Target, a YdhG-like domain-containing protein from Microbacteriaceae: MPQKPVSVDEALDRRAHPLRDQIDLLRKHTLAVDARIVEEWKWNAPSFRLGTDYLYTFMLRPDDHLHLVVHHPSAPDIESEILEGDYPDGRRMIFVRSADELAEKLPELTRVLHALVARSR

Starting design, an 84-residue helical minibinder: QQEELSPEDLKWYLKYLAMAMAMPDVIEEAAEELGLDADDLTVKQFVRVFKSPGFQRMYRAYQTPAGRRALRRRLRRRRARRRQ

Structure prediction before any mutation:
């Protein structure tokens, strides 16, 4: 059954996350990496995919830091200091605990996103 | 009006949400078993799905390589039959 998704901006407006400015920066940055990247509201958060492969999805709880869940099938193949966790399903986590940390991690996030895009179908 | 999650329900949500993201077929099947639309689950509905016997059974299977393989095979067969 088709369901028209709520726009990501509208959903974020209702969520009123305290870190909205940082979320928007990452959303714009992610979409700029590759024109094929699609944003949608899924998992109660902004979610990014290329074709049938997810890149990452925000975890909007808690309110005091940013949490990205990298659930791309090739996440375990990417070595990066910003990718945390060793889960059986292969997912990884990226945490951003301040605006300064966002600025520090953004170049490496960009590299990770390009690597995921290169491995997407 | 958005409802607040109890601290206990929040633990359920946070424990399983990231795994569900990594296994979308599992969340689709578990939501369907409850008559819910997997593409439009509220936070409370996710908790209801995560607490369900169907989701918990699939989560346990997901913990081993053999269990994941068997589960994915079963889910593919069920989805194929439903489309015919």
């Amino acid at each position: 059954m088709p369901q028209k998704p709520v726009s990501v901006d509208e959903a974020l407006d209702r969520r009123a996350h305290p870190l909205r400015d940082q979320i928007d920066l990452l959303r714009k940055h992610t979409l700029a990496v590759d024109a094929r990247i699609v944003e949608e509201w899924k998992w109660n958060a902004p979610s990014f995919r290329l074709g049938t492969d997810y890149l990452y999805t925000f975890m909007l709880r808690p309110d005091d830091h940013l949490h990205l869940v990298v659930h791309h099938p090739s996440a375990p193949d990417i070595e990066s200091e910003i990718l945390e966790g060793d889960y059986p399903d292969g997912r990884r986590m990226i945490f951003v605990r301040s605006a300064d940390e966002l600025a520090e991690k953004l170049p490496e996030l960009t590299r990770v996103l390009h690597a995921l895009v290169a491995r997407s179908r | 009006q958005q409802e607040e999650l109890s601290p206990e329900d929040l633990k359920w949500y946070l424990k399983y949400l990231a795994m569900a993201m990594a296994m979308p077929d599992v969340i689709e099947e578990a939501a369907e078993e409850l008559g819910l639309d997997a593409d439009d689950l509220t936070v409370k509905q996710f908790v209801r799905v995560f607490k369900s016997p169907g989701f918990q059974r699939m989560y346990r299977a997901y913990q081993t390589p053999a269990g994941r393989r068997a589960l994915r095979r079963r889910l593919r067969r069920r989805r194929a039959r439903r489309r015919q």

The site on the target has a largely nonpolar patch formed by Trp43, Thr57, Met59, Val69 and Met93. Polar and charged residues accompany it, including Arg15, Asn44, Arg61, His71, Asp89 and Arg91. All structures and outcomes here are a structural model's predictions, plausible but untested. Each step is compared with the template, the best design so far.

Step 1 combines I27N and L41F. Binder Ile27, in helix 2, rests against target Trp43, and the binder's loop residue Leu41 makes a backbone hydrogen bond to target Asn44. The pair ranks far worse and is dropped. The model cannot place it reliably. Losing nonpolar contact with the tryptophan may contribute, but neither substitution is isolated.

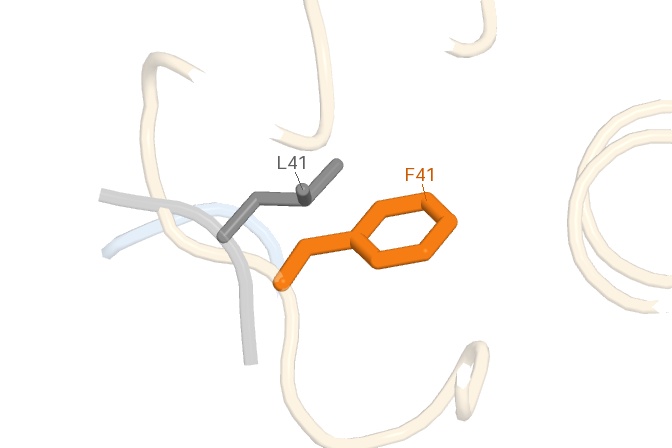
L41F, with no target residue near enough to draw; close-ups show old side chains in gray, new ones in orange and target residues in blue. Throughout, dashed lines are the polar contacts of just the one model drawn; a bond that most other predictions lack is treated as absent in the text.

Step 2 makes L10D, L14Y and A18L in helix 1. Binder Leu10 and Leu14 lie against target Arg61, and Ala18 against target Val69 and Arg91. The set is predicted to be harmless but no gain, so the template stays. The aspartate forms a salt bridge with Arg61. The tyrosine meets target Met59 and Arg61 and hydrogen-bonds to target His67, while the new leucine reaches target Met59, His67 and Met93. Binder Val43 leaves target Asn44, so gains and losses may cancel.

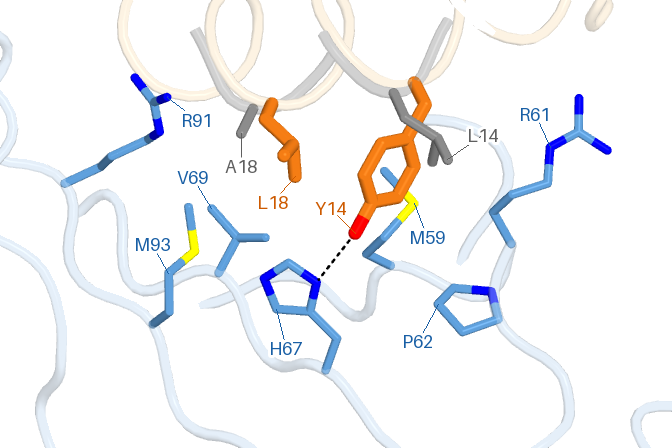
A18L and L14Y among target Met59, Arg61, His67 and Met93.

Step 3 pairs A18R with D40L. Binder Ala18 faces target Val69 and Arg91, and binder Asp40, in a loop, touches target Gln3. This is expected to hurt greatly. No dependable pose emerges, possibly because a long, positive side chain fits poorly beside Arg91.

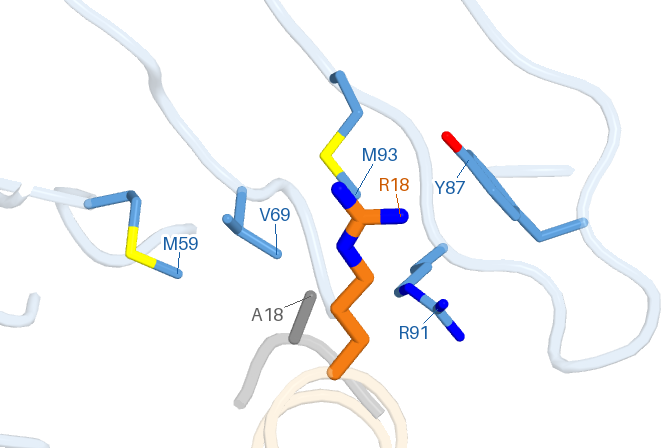
A18R with target Met59, Val69, Arg91 and Met93.

Step 4 is M21E alone. Binder Met21, in helix 1, nestles among target Trp43, Thr57, Val69 and His71, with a backbone hydrogen bond to the histidine. The substitution is predicted to be very harmful, leaving the binder's placement uncertain. This mostly nonpolar pocket probably cannot repay the cost of stripping water from a carboxylate.

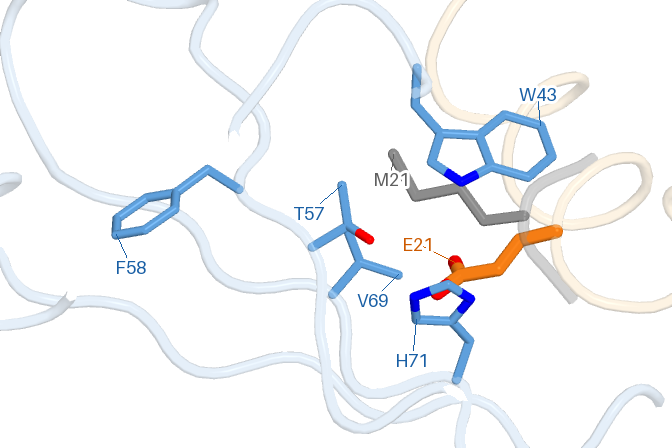
M21E laid onto the template's pose, with target Trp43, Thr57, Val69 and His71.

Step 5 brings together L14V, A20L and Y62R. In the binder, Leu14 touches target Arg61, Ala20 grazes target Trp43, and Tyr62 in helix 4 meets target Asp89. The variant ranks far worse. With no trustworthy pose, contacts cannot show which substitution is responsible.

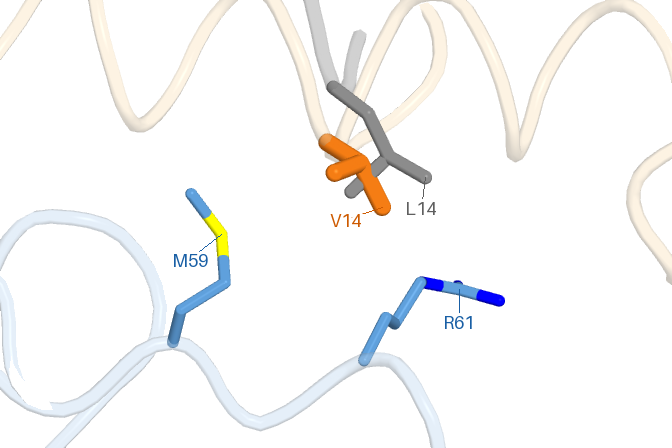
L14V overlaid on the template's pose, beside target Met59 and Arg61.

Step 6 tries L5V and A22L. The binder's loop residue Leu5 brushes target Arg61, and its Ala22, in helix 1, sits against target Asp89. Together they are expected to hurt badly, and the model settles on no clear arrangement. Leucine may crowd position 22, though it is not tested alone.

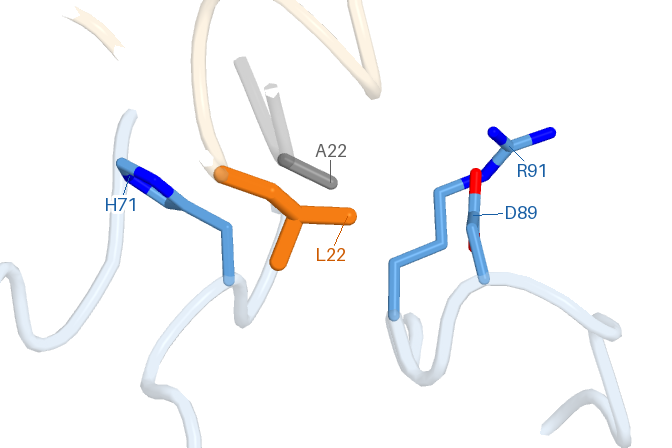
A22L near target His71, Asp89 and Arg91.

Step 7 applies Q2E and M19F, still to the starting design. Binder Gln2, in the N-terminal loop, hardly reaches target Arg61, and binder Met19 only skims target Asp89 and Arg91. The pair ranks better and becomes the template. The glutamate forms salt bridges with target Arg15 and Arg61, and the phenylalanine lies against Asp89. Charge pairing, added packing or both could explain the gain.

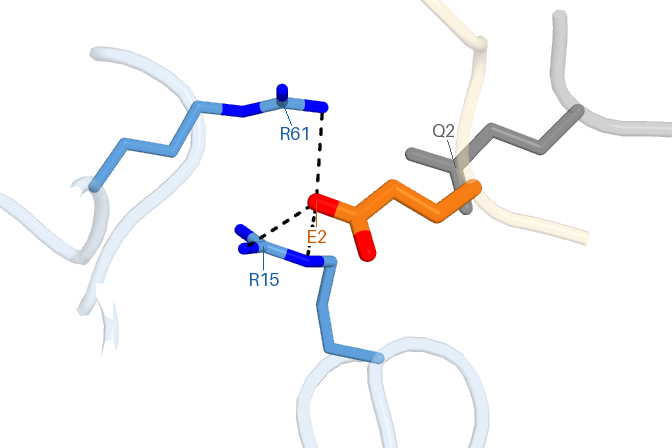
Q2E with target Arg15 and Arg61.

Step 8 makes F46L in helix 3, where binder Phe46 leans on target Trp43. It is predicted to be harmful and is set aside. Leucine holds no lasting target contact, and binder Glu2 and Glu3 lose their links to target Arg61, although binder Arg68 gains target Pro88. The larger aromatic ring seems needed to reach the tryptophan.

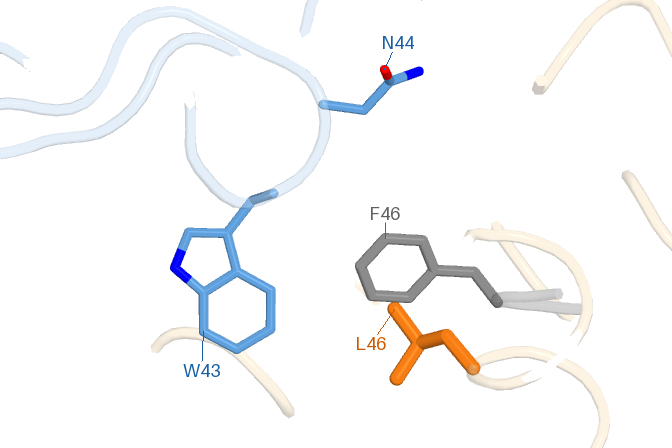
F46L beside target Trp43 and Asn44.

Step 9 is A18P, replacing the alanine that touches target Val69 and Arg91. This is expected to help and is carried forward. Proline keeps those contacts and adds target Met59 and Met93. It often strains a helix, but here its compact nonpolar ring appears to fill the patch well.

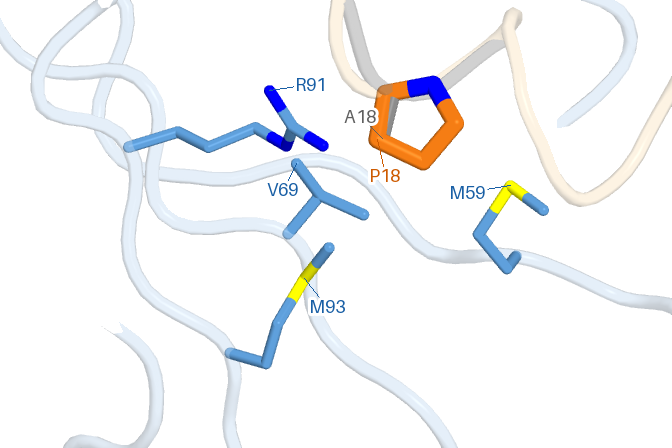
A18P among target Met59, Val69, Arg91 and Met93.

Step 10 tests V43R in helix 3, where binder Val43 has only glancing contact with target Asn44. The result ranks far worse. The arginine reaches Asn44 but comes close to target Arg15 and Arg61, making charge repulsion the likely cause.

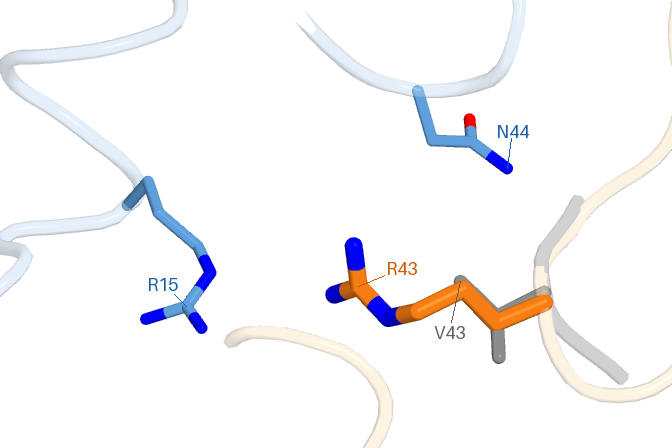
V43R with target Arg15 and Asn44.

Step 11 combines F19E and R68Y. Binder Phe19 rests on target Asp89, and Arg68, in binder helix 5, lightly touches target Pro88. The combination is predicted to be strongly harmful and yields no reliable pose. Glutamate may be repelled by Asp89, but the tyrosine could also matter.

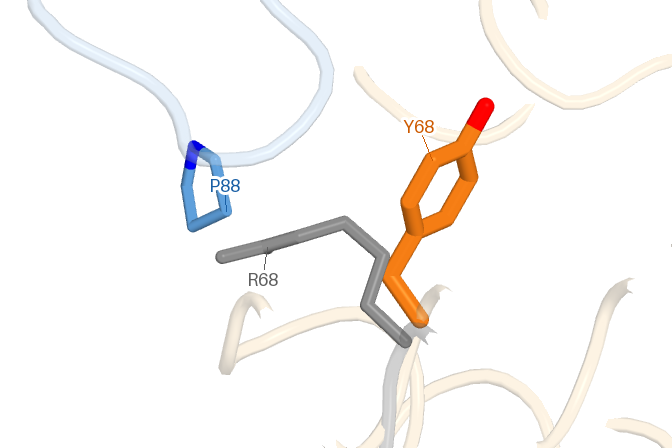
R68Y laid onto the template's pose, near target Pro88.

Step 12 is Y62M, at a binder tyrosine now touching target Pro88 and Asp89. It is predicted to be helpful and joins the template. Methionine retains only Asp89, while binder Arg68 settles against Pro88. Perhaps the slimmer, flexible side chain lets the nearby helices seat more comfortably.

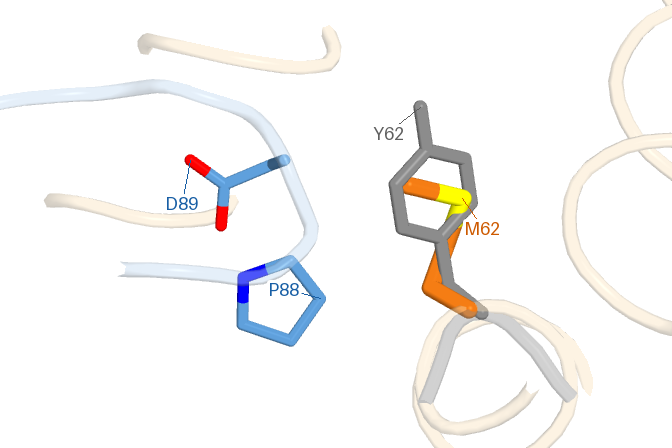
Y62M beside target Pro88 and Asp89.

Step 13 tries I27L; in this template, binder Ile27 has no consistent target contact. The variant ranks about the same and is not kept. Leucine merely grazes target Trp43, so this conservative swap probably changes little.

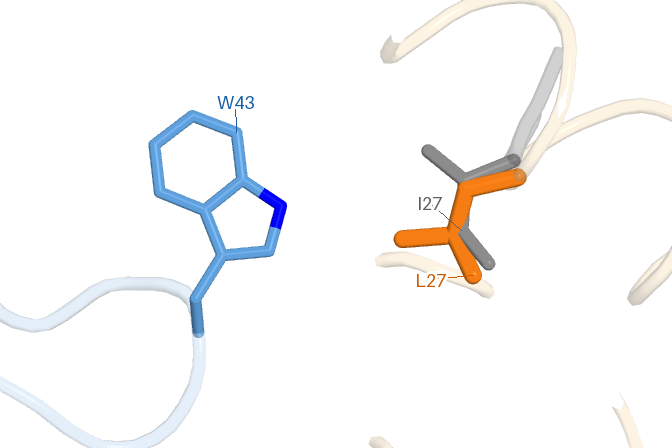
I27L with target Trp43.

Step 14 makes P18E, where binder Pro18 contacts target Met59, Val69, Arg91 and Met93. It is expected to hurt severely. Glutamate keeps these neighbors and forms a salt bridge with Arg91, and binder Glu2 gains a hydrogen bond to target Asn44. However, binder Glu3 and Tyr13 lose contacts with target Arg61, as does binder Leu14 with target Pro62. Burying charge in the nonpolar patch likely costs more than the salt bridge returns.

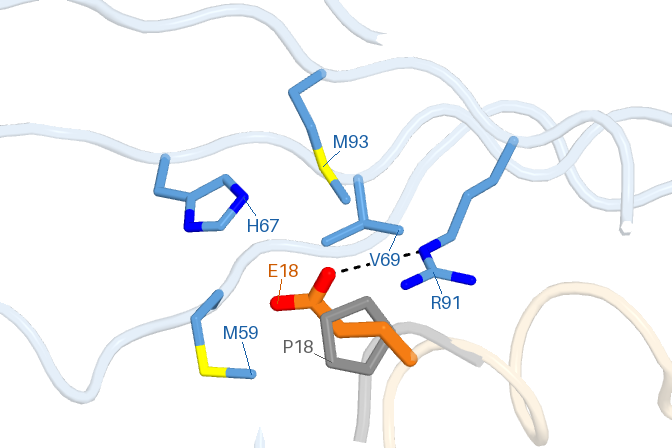
P18E among target Met59, Val69, Arg91 and Met93.

Step 15 groups F19L, M21E and V43A. Binder Phe19 touches target Asp89, binder Met21 fills its pocket by target Trp43, and binder Val43 meets target Asn44. The group ranks far worse and cannot be placed with confidence. M21E is the main suspect, given its effect alone in step 4.

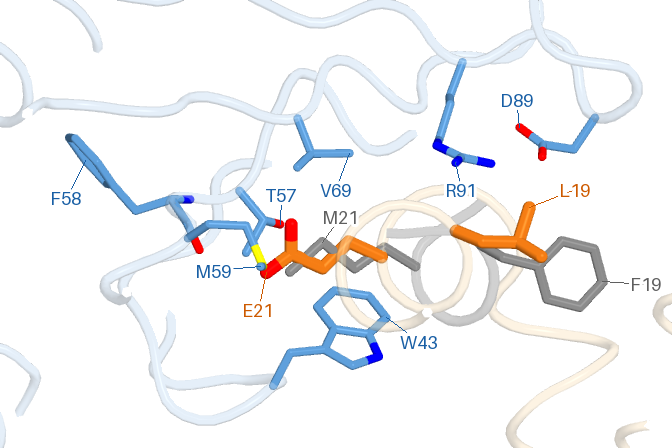
M21E and F19L overlaid on the template's pose, with target Trp43, Thr57, Val69 and Asp89.

Step 16 groups L10E, I27L and V43A. Binder Leu10 lies against target Arg61, binder Ile27 lacks a steady partner, and binder Val43 touches target Asn44. The set ranks better and becomes the template. Glutamate forms a salt bridge with Arg61, which binder Leu5 now also packs against. The new leucine brushes target Trp43, and the alanine skims Asn44 and Arg61. The salt bridge is a plausible contributor, but it is not isolated, and a similar one in step 2 came with no net gain.

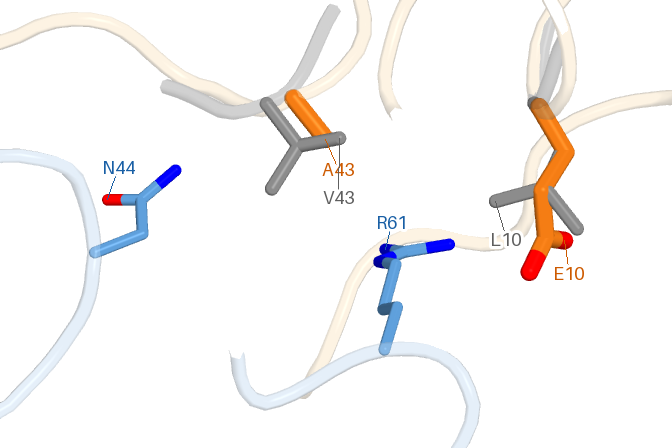
V43A and L10E with target Asn44 and Arg61.

Step 17 pairs P18D with F19Q. Binder Pro18 sits on target Met59, Val69, Arg91 and Met93, and binder Phe19 on target Asp89. The pair is predicted to be very harmful. Aspartate forms a salt bridge with Arg91 but loses Met59, as does binder Met21, and glutamine shifts to Arg91. New contacts from binder Pro24 and Leu27 to target Tyr54 and Trp43, respectively, do not compensate. As in step 14, charge at position 18 is the likely problem.

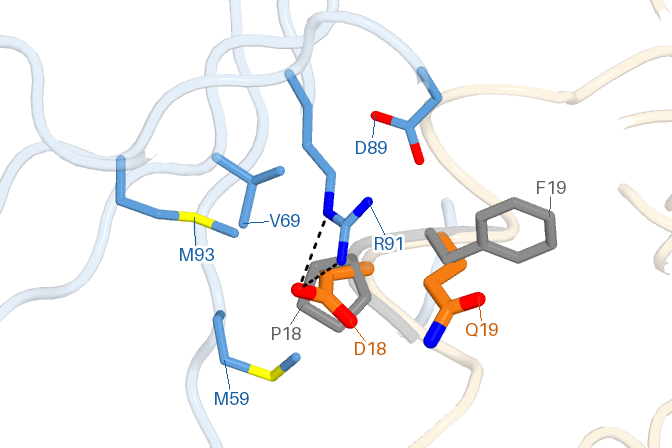
P18D and F19Q among target Met59, Val69, Asp89, Arg91 and Met93.

The best design overall comes from step 16. It carries Q2E, L10E, A18P, M19F, I27L, V43A and Y62M, and ranks far better than the start.

Final sequence: QEEELSPEDEKWYLKYLPFAMAMPDVLEEAAEELGLDADDLTAKQFVRVFKSPGFQRMYRAMQTPAGRRALRRRLRRRRARRRQ

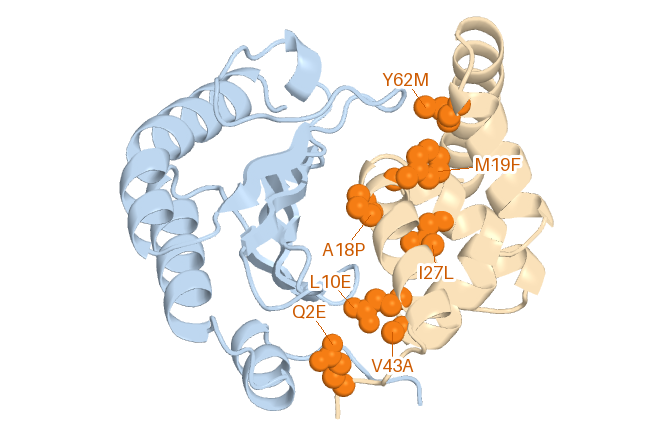
The final complex, with the target pale blue, the binder pale orange and side chains that differ from the start as orange spheres.

The predictions favor a binder whose helix 1 covers the target's nonpolar patch with uncharged side chains: Leu17, a compact Pro18 and Met21. The binder's aromatic Phe46 supports them against target Trp43. Acidic residues at binder positions 2 and 10 suit target Arg61, with position 2 also reaching target Arg15, though neither is tested alone. Binder Phe19, a small Ala22 and Met62 line target Asp89, and methionine is preferred to tyrosine at 62. The predictions disfavor charge at binder position 18, even when it offers a salt bridge, as well as glutamate at 21, arginine at 43 and trading the ring at 46 for leucine.